Fitting a nanobody to holo-[acyl-carrier-protein] synthase

How does a small protein grip a surface where charged side chains crowd around a few nonpolar patches? This site on holo-[acyl-carrier-protein] synthase mixes arginines, a lysine and a glutamate with alanines, glycines and leucines, across helices and loops. A binder must fit that uneven shape while compensating polar groups for the water they lose. All structures and outcomes here are computed, not measured.

The target sequence is MKNVTSIEHPSVGIDIIEIDRIARTLARFGERFLHRVYTEDEIDYCRGKPSRLAARFAAKEAVSKALGVGIVWREGVYWRDVEVTRDRRGKPGVRLYGGALERAQQEGLLNWSLSLSHSREYAVAMVVAT

The starting nanobody sequence is QVQLQESGGGLVQPGGSLRLSCAASGTIVSDHNMGWYRQAPGKERELVASILRLGFKIYAESVEGRFTISRDNVKNTLYLQMNSLKPEDTAMYYCRDNTRQSWGQGTQVTVSS

This is the structural model for those sequences.
Amino acid sequence: MKNVTSIEHPSVGIDIIEIDRIARTLARFGERFLHRVYTEDEIDYCRGKPSRLAARFAAKEAVSKALGVGIVWREGVYWRDVEVTRDRRGKPGVRLYGGALERAQQEGLLNWSLSLSHSREYAVAMVVAT
Amino acid sequence: QVQLQESGGGLVQPGGSLRLSCAASGTIVSDHNMGWYRQAPGKERELVASILRLGFKIYAESVEGRFTISRDNVKNTLYLQMNSLKPEDTAMYYCRDNTRQSWGQGTQVTVSS
């Protein structure tokens, strides 16, 4: 049983990425890369805006860091296993599937908070899991 | 041999419009990821817009809502419609077949009052 007064620490992850790098990668490799990395809901929300795509890429990386793994198929965690969601008010959140969900359950990381931001050149994402 | 020839550049006032064309031979624009890039003097070449093989479109944030990329499969031609032009859009504009990594020669766009 986890106790709020225990010495338990939340798990955190952060990632920053150049927006232009995401745009150039998509321009080079096309829809196969787009659909490999992003869920259909994410693609629909982003509407081709590189800043939004980059922020979600950074969020997936931040989640992998908080889980203590890389997003690699050998570890059973794939890009689409981490989905950036929005609630009714537009607040971003995280939904996990597949190997990412299994790893989160094994680590007792059941509650996820996400914050996203970007400038003209960079997107950043931070997650906290408890 | 891929050949890409841009046209439609020129001098225009701020707020004006231009349509760039990129006539292609040795490749089929609808089969590839295609793009428009630009380079201002002393700057690195940057992506302006891309249309992916299956039709998904990507725009640089600086041109979002003002520029539209499109293609005409009958004419095998890529287009860039540029509206609400600003002096900051002044650059040499290049067409690229991103799949083949082939460049056109460029067409100059100058936005000046």

Numbering runs sequentially along each chain and follows no antibody scheme. At the start, the binder's second recognition loop, CDR2, lies against target Ala27, Gly30 and Glu31, while CDR1 and CDR3 meet target Arg28. Each mutant is made from, and compared with, the best design so far, called the incumbent.

Does changing binder lysine 57 to leucine, asparagine 98 to glutamine and glutamine 101 to methionine weaken or strengthen binding? It greatly weakens predicted binding. In the incumbent, Lys57 only grazes target Gly48, while Asn98 and Gln101 in CDR3 rest against target Ala27 and Arg28, respectively. The mutant has no reliable bound position, so its contacts cannot show which replacement does the harm.

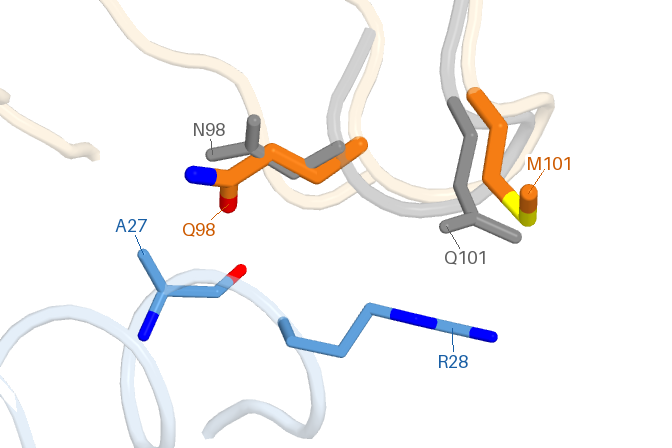
Asparagine 98 to glutamine and glutamine 101 to methionine are overlaid on the incumbent's pose near target Ala27 and Arg28, with old side chains gray, new ones orange and target residues blue. In every panel, a dashed line is a polar contact in that particular model; the discussion ignores those that don't recur across predictions.

Is changing binder asparagine 33 to proline, leucine 54 to tyrosine and glycine 55 to proline bad news for binding? Yes, predicted binding suffers badly. Asn33 in CDR1 hydrogen-bonds to the backbone of target Arg28, and the binder backbone at 54 and 55 bonds to target Glu31. No trustworthy complex emerges for the mutant. Proline restricts the backbone and lacks an amide hydrogen, so it may disrupt these bonds, though the replacements are not tested separately.

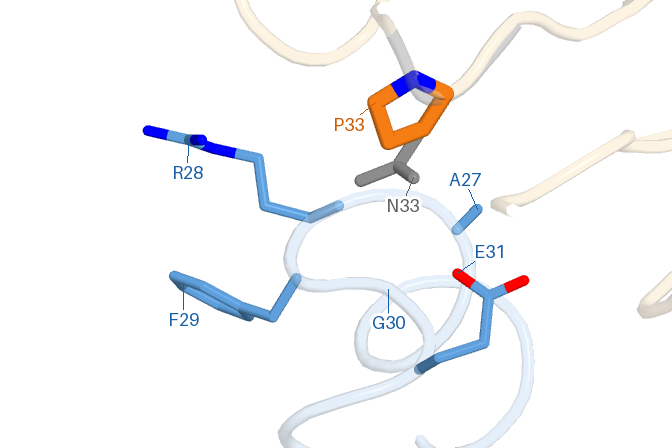
Asparagine 33 to proline is overlaid on the incumbent's pose beside target Ala27 through Glu31.

Does changing binder glutamine 101 to glutamate enhance binding? Yes, it enhances predicted binding, and this mutant becomes the incumbent. Where glutamine simply leans on target Arg28, glutamate forms a salt bridge with it. The two side chains are nearly the same size, so the gain probably comes from placing a negative charge beside the positive arginine.

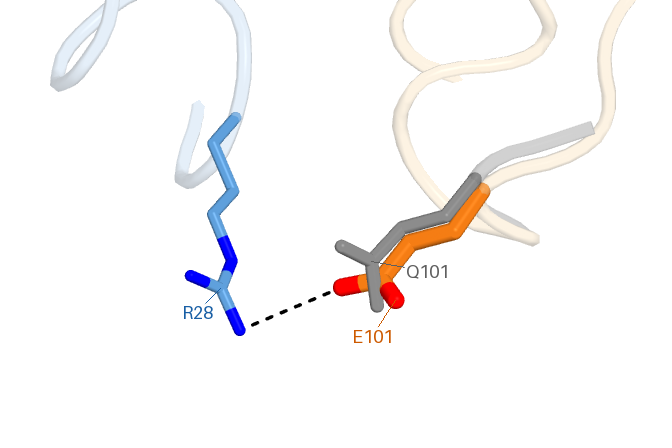
Glutamine 101 to glutamate is shown with target Arg28.

Is there any binding benefit from changing binder asparagine 33 to leucine? None, it is a large predicted liability. Leucine is similar in size but has no side-chain amide to bond with the backbone of target Arg28. The mutant cannot be placed with confidence, which suggests that this polar contact helps to position the binder.

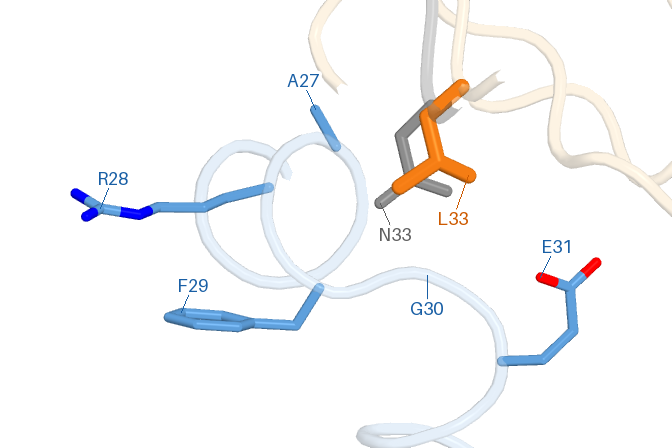
Asparagine 33 to leucine is shown beside target Ala27 through Glu31.

Does changing binder leucine 52 to phenylalanine weaken or strengthen binding? It sharply weakens modelled binding. Leu52 in CDR2 nestles against target Ala27, Gly30 and Glu31, whereas the mutant finds no convincing seat. Alanine and glycine let a partner approach the target backbone closely, and a rigid aromatic ring may be too bulky for that fit.

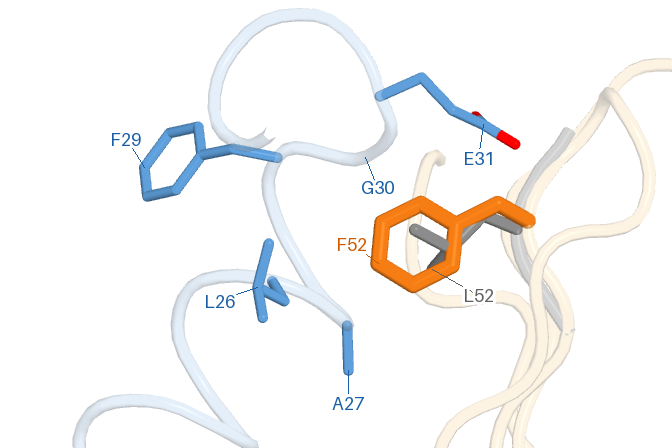
Leucine 52 to phenylalanine is overlaid on the incumbent's pose near target Leu26, Ala27, Gly30 and Glu31.

Is it bad for binding to change binder leucine 52 to isoleucine, leucine 54 to serine and arginine 100 to threonine? Yes, predicted binding suffers, and the incumbent stays. Ile52 keeps contact with target Gly30 and Glu31 but leaves Ala27. Ser54 adds a side-chain hydrogen bond to target Glu31, yet the binder backbone from 53 through 56 loses its bonds to that residue, which may outweigh the addition. Position 100 makes no lasting contact before or after.

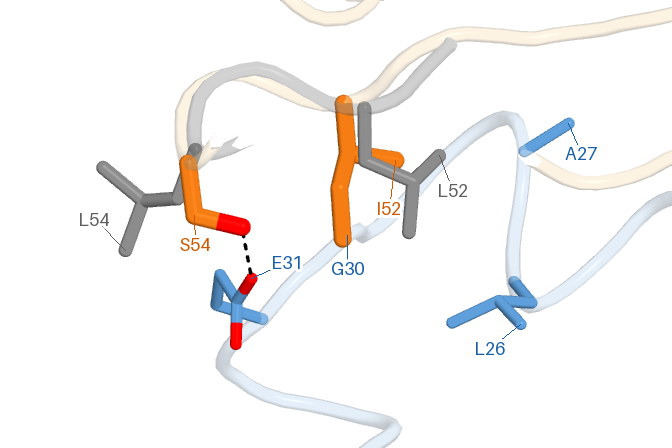
Leucine 52 to isoleucine and leucine 54 to serine are shown with target Leu26, Ala27, Gly30 and Glu31.

Does changing binder histidine 32 to asparagine and phenylalanine 56 to leucine enhance binding? Yes, computed binding improves, and both replacements are carried forward. Position 32 has no steady target partner in either form. Leu56 keeps the backbone bond to target Glu31 and the contact with Gly48, but gives up the ring's packing against Glu31, Leu34 and Ile43. Elsewhere, binder Ile58 reaches target Ala23, and Glu64 in the binder framework gains a salt bridge with target Lys49. The smaller side chain may let the binder settle differently, although neither replacement can take sole credit.

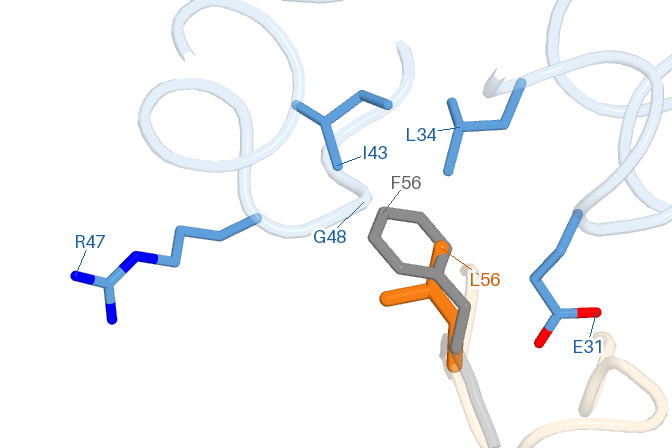
Phenylalanine 56 to leucine is shown with target Glu31, Leu34, Ile43, Arg47 and Gly48.

On this incumbent, is there any benefit from changing binder leucine 52 to isoleucine, leucine 54 to serine and arginine 100 to threonine? Yes, there is a predicted benefit, and the mutant becomes the incumbent. Position 52 lets go of target Leu26 but holds Gly30 and Glu31, and position 100 still has no regular contact. Ser54 now bonds to target Glu31 through both backbone and side chain, although binder Gly55 loses its backbone bond. Binder Asn98 gains contact with target Arg28, while binder Arg96 comes close to that like charge. The same replacements thus give opposite results in two backgrounds, perhaps because Leu56 changes how the loop sits.

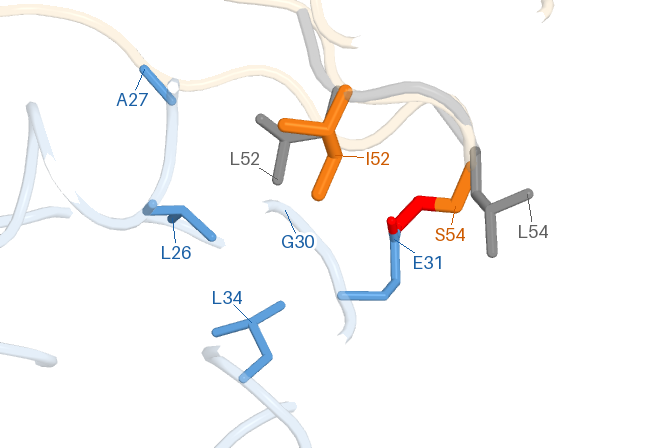
Leucine 52 to isoleucine and leucine 54 to serine are shown with target Leu26, Ala27, Gly30, Glu31 and Leu34.

Does changing binder isoleucine 28 to threonine and aspartate 31 to glutamate weaken or strengthen binding? Neither, predicted binding is about steady, and the incumbent remains. These CDR1 positions make no persistent contact with the target in either design. Binder Ser54 loses its backbone bond to target Glu31, apparently at little cost.

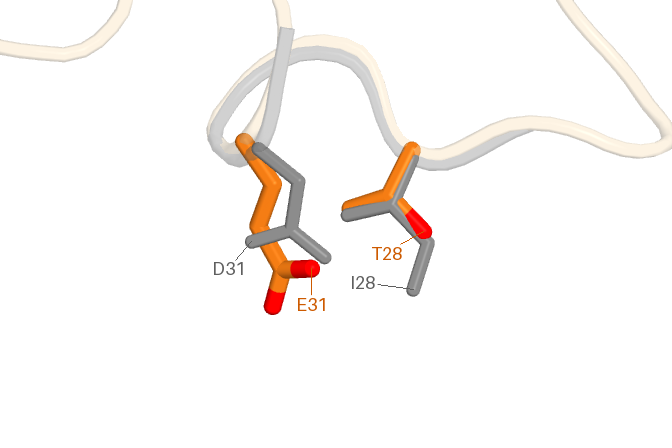
Binder isoleucine 28 to threonine and aspartate 31 to glutamate are shown, with no target residue near enough to draw.

Is changing binder serine 50 to asparagine, serine 54 to lysine and leucine 56 to phenylalanine bad news? Yes, modelled binding suffers greatly. Position 50 still touches target Ala27, and Phe56 adds contacts with target Leu34 and Ile43, but Lys54 lacks serine's side-chain bond to target Glu31. Binder Asn33 gains a bond to the backbone of target Ala27, and binder Glu61 a salt bridge with target Arg120. Meanwhile, binder Asn98 leaves target Ala27, and the salt bridge from binder Glu101 to target Arg28 disappears. The losses seem to matter more than the gains, but cannot be traced to one replacement.

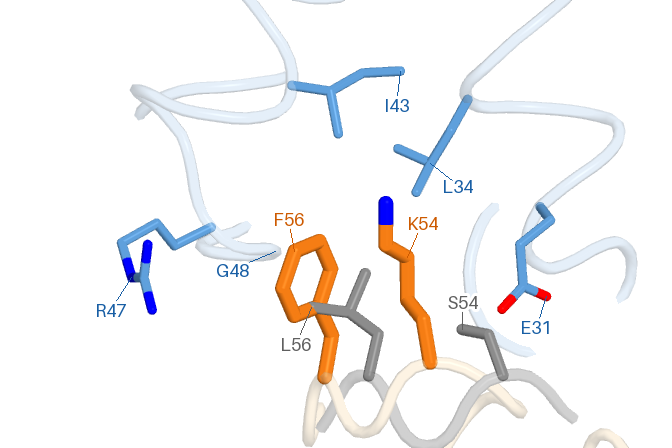
Leucine 56 to phenylalanine and serine 54 to lysine are shown with target Glu31, Leu34, Ile43, Arg47 and Gly48.

Does changing binder isoleucine 28 to threonine alone enhance binding? No, predicted binding is essentially unaltered, and the replacement is not kept. Neither side chain engages the target consistently. The backbone bond from binder Ser54 to target Glu31 again drops out, suggesting that it is dispensable in this background.

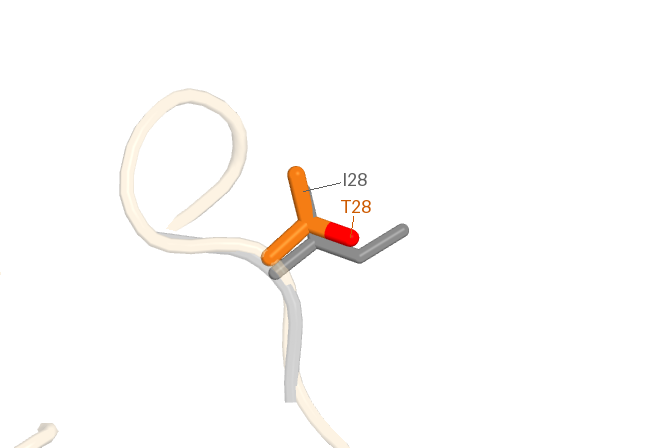
Binder isoleucine 28 to threonine is shown, with no target residue near enough to draw.

Is there any binding benefit from changing binder lysine 57 to glutamine? The prediction is no real benefit and no real harm, so the incumbent keeps lysine. Lys57 only brushes target Arg47 and Gly48, and glutamine brushes Gly48 alone. Such slight contact may explain why removing the charge matters little.

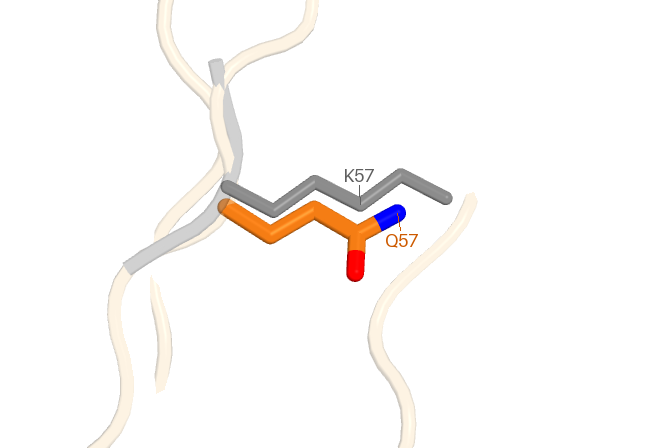
Lysine 57 to glutamine is shown, with no target residue near enough to draw.

Does changing binder isoleucine 52 to tyrosine, serine 54 to asparagine and leucine 56 to threonine weaken or strengthen binding? It severely weakens predicted binding. In the incumbent, these residues cover target Gly30, Glu31, Arg47 and Gly48, but the mutant's placement is uncertain. A ring at 52 may again crowd the target, though the other replacements could also contribute.

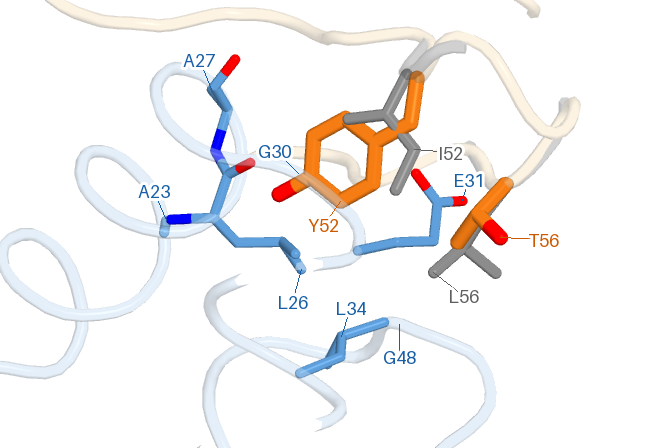
Isoleucine 52 to tyrosine and leucine 56 to threonine are overlaid on the incumbent's pose near target Leu26, Gly30, Glu31 and Gly48.

Is it bad for binding to change binder isoleucine 52 to phenylalanine, leucine 56 to glutamine and isoleucine 58 to leucine? Yes, computed binding suffers heavily. Ile52 sits against target Gly30 and Glu31, Leu56 against target Arg47 and Gly48, and Ile58 against target Leu26 and Pro50. The mutant yields no dependable arrangement. Phenylalanine at 52 is a plausible cause, given its earlier effect alone, but added polarity at 56 and altered branching at 58 cannot be ruled out.

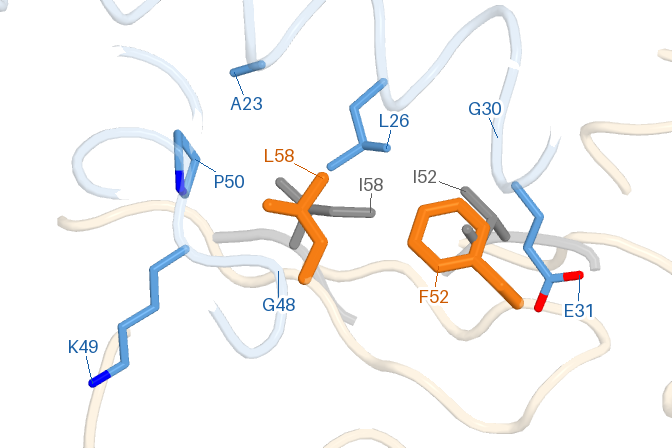
Isoleucine 52 to phenylalanine and isoleucine 58 to leucine are overlaid on the incumbent's pose near target Leu26, Gly30, Glu31 and Pro50.

Does changing binder asparagine 33 to leucine enhance binding in the present incumbent? No, it greatly reduces predicted binding. The amide that bonds to the backbone of target Arg28 is removed, and again no credible complex results. The intervening replacements do not appear to relieve the need for this polar side chain.

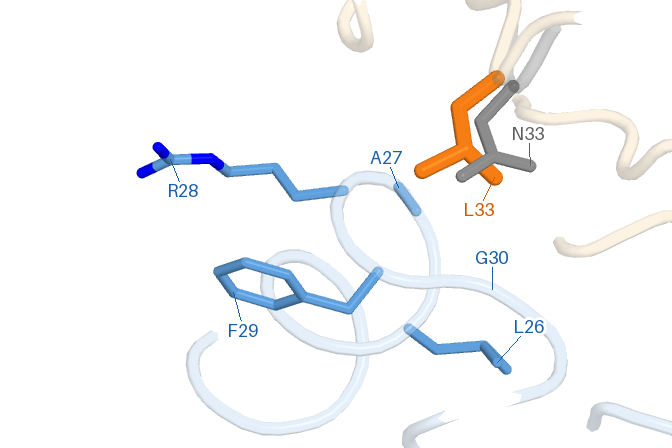
Asparagine 33 to leucine is overlaid on the incumbent's pose beside target Leu26 through Gly30.

The best design overall carries histidine 32 to asparagine, leucine 52 to isoleucine, leucine 54 to serine, phenylalanine 56 to leucine, arginine 100 to threonine and glutamine 101 to glutamate. It is predicted to bind far better than the start, and its interface is modelled with confidence.

Its sequence is QVQLQESGGGLVQPGGSLRLSCAASGTIVSDNNMGWYRQAPGKERELVASIIRSGLKIYAESVEGRFTISRDNVKNTLYLQMNSLKPEDTAMYYCRDNTTESWGQGTQVTVSS

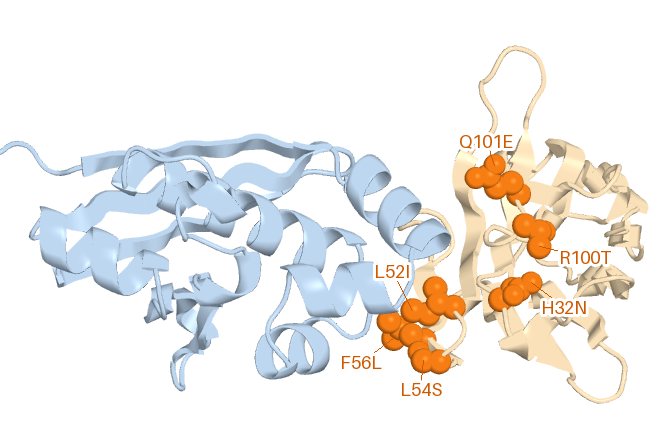
The whole final complex shows the target in pale blue and the binder in pale orange, with side chains that differ from the start as orange spheres.

The predictions favor a binder that meets target Arg28 with glutamate at 101 for its charge and asparagine at 33 for its backbone. In CDR2 they favor a combination: aliphatic isoleucine at 52 against target Gly30 and Glu31, a small hydrogen-bonding serine at 54 beside Glu31, and leucine at 56 against target Arg47 and Gly48. Binder Leu47, Ser50, Ile58 and Asn98 supply further packing, and Glu64 pairs with target Lys49, though none of these is tested alone. The replacements tried at binder 28 and 31, and glutamine at 57, make little predicted difference.

The predictions disfavor leucine at 33 and an aromatic ring at 52, and less certainly proline at 33 or 55. They also caution against trading the Arg28 salt bridge for contacts elsewhere, and against assuming that a set of replacements behaves alike in every background.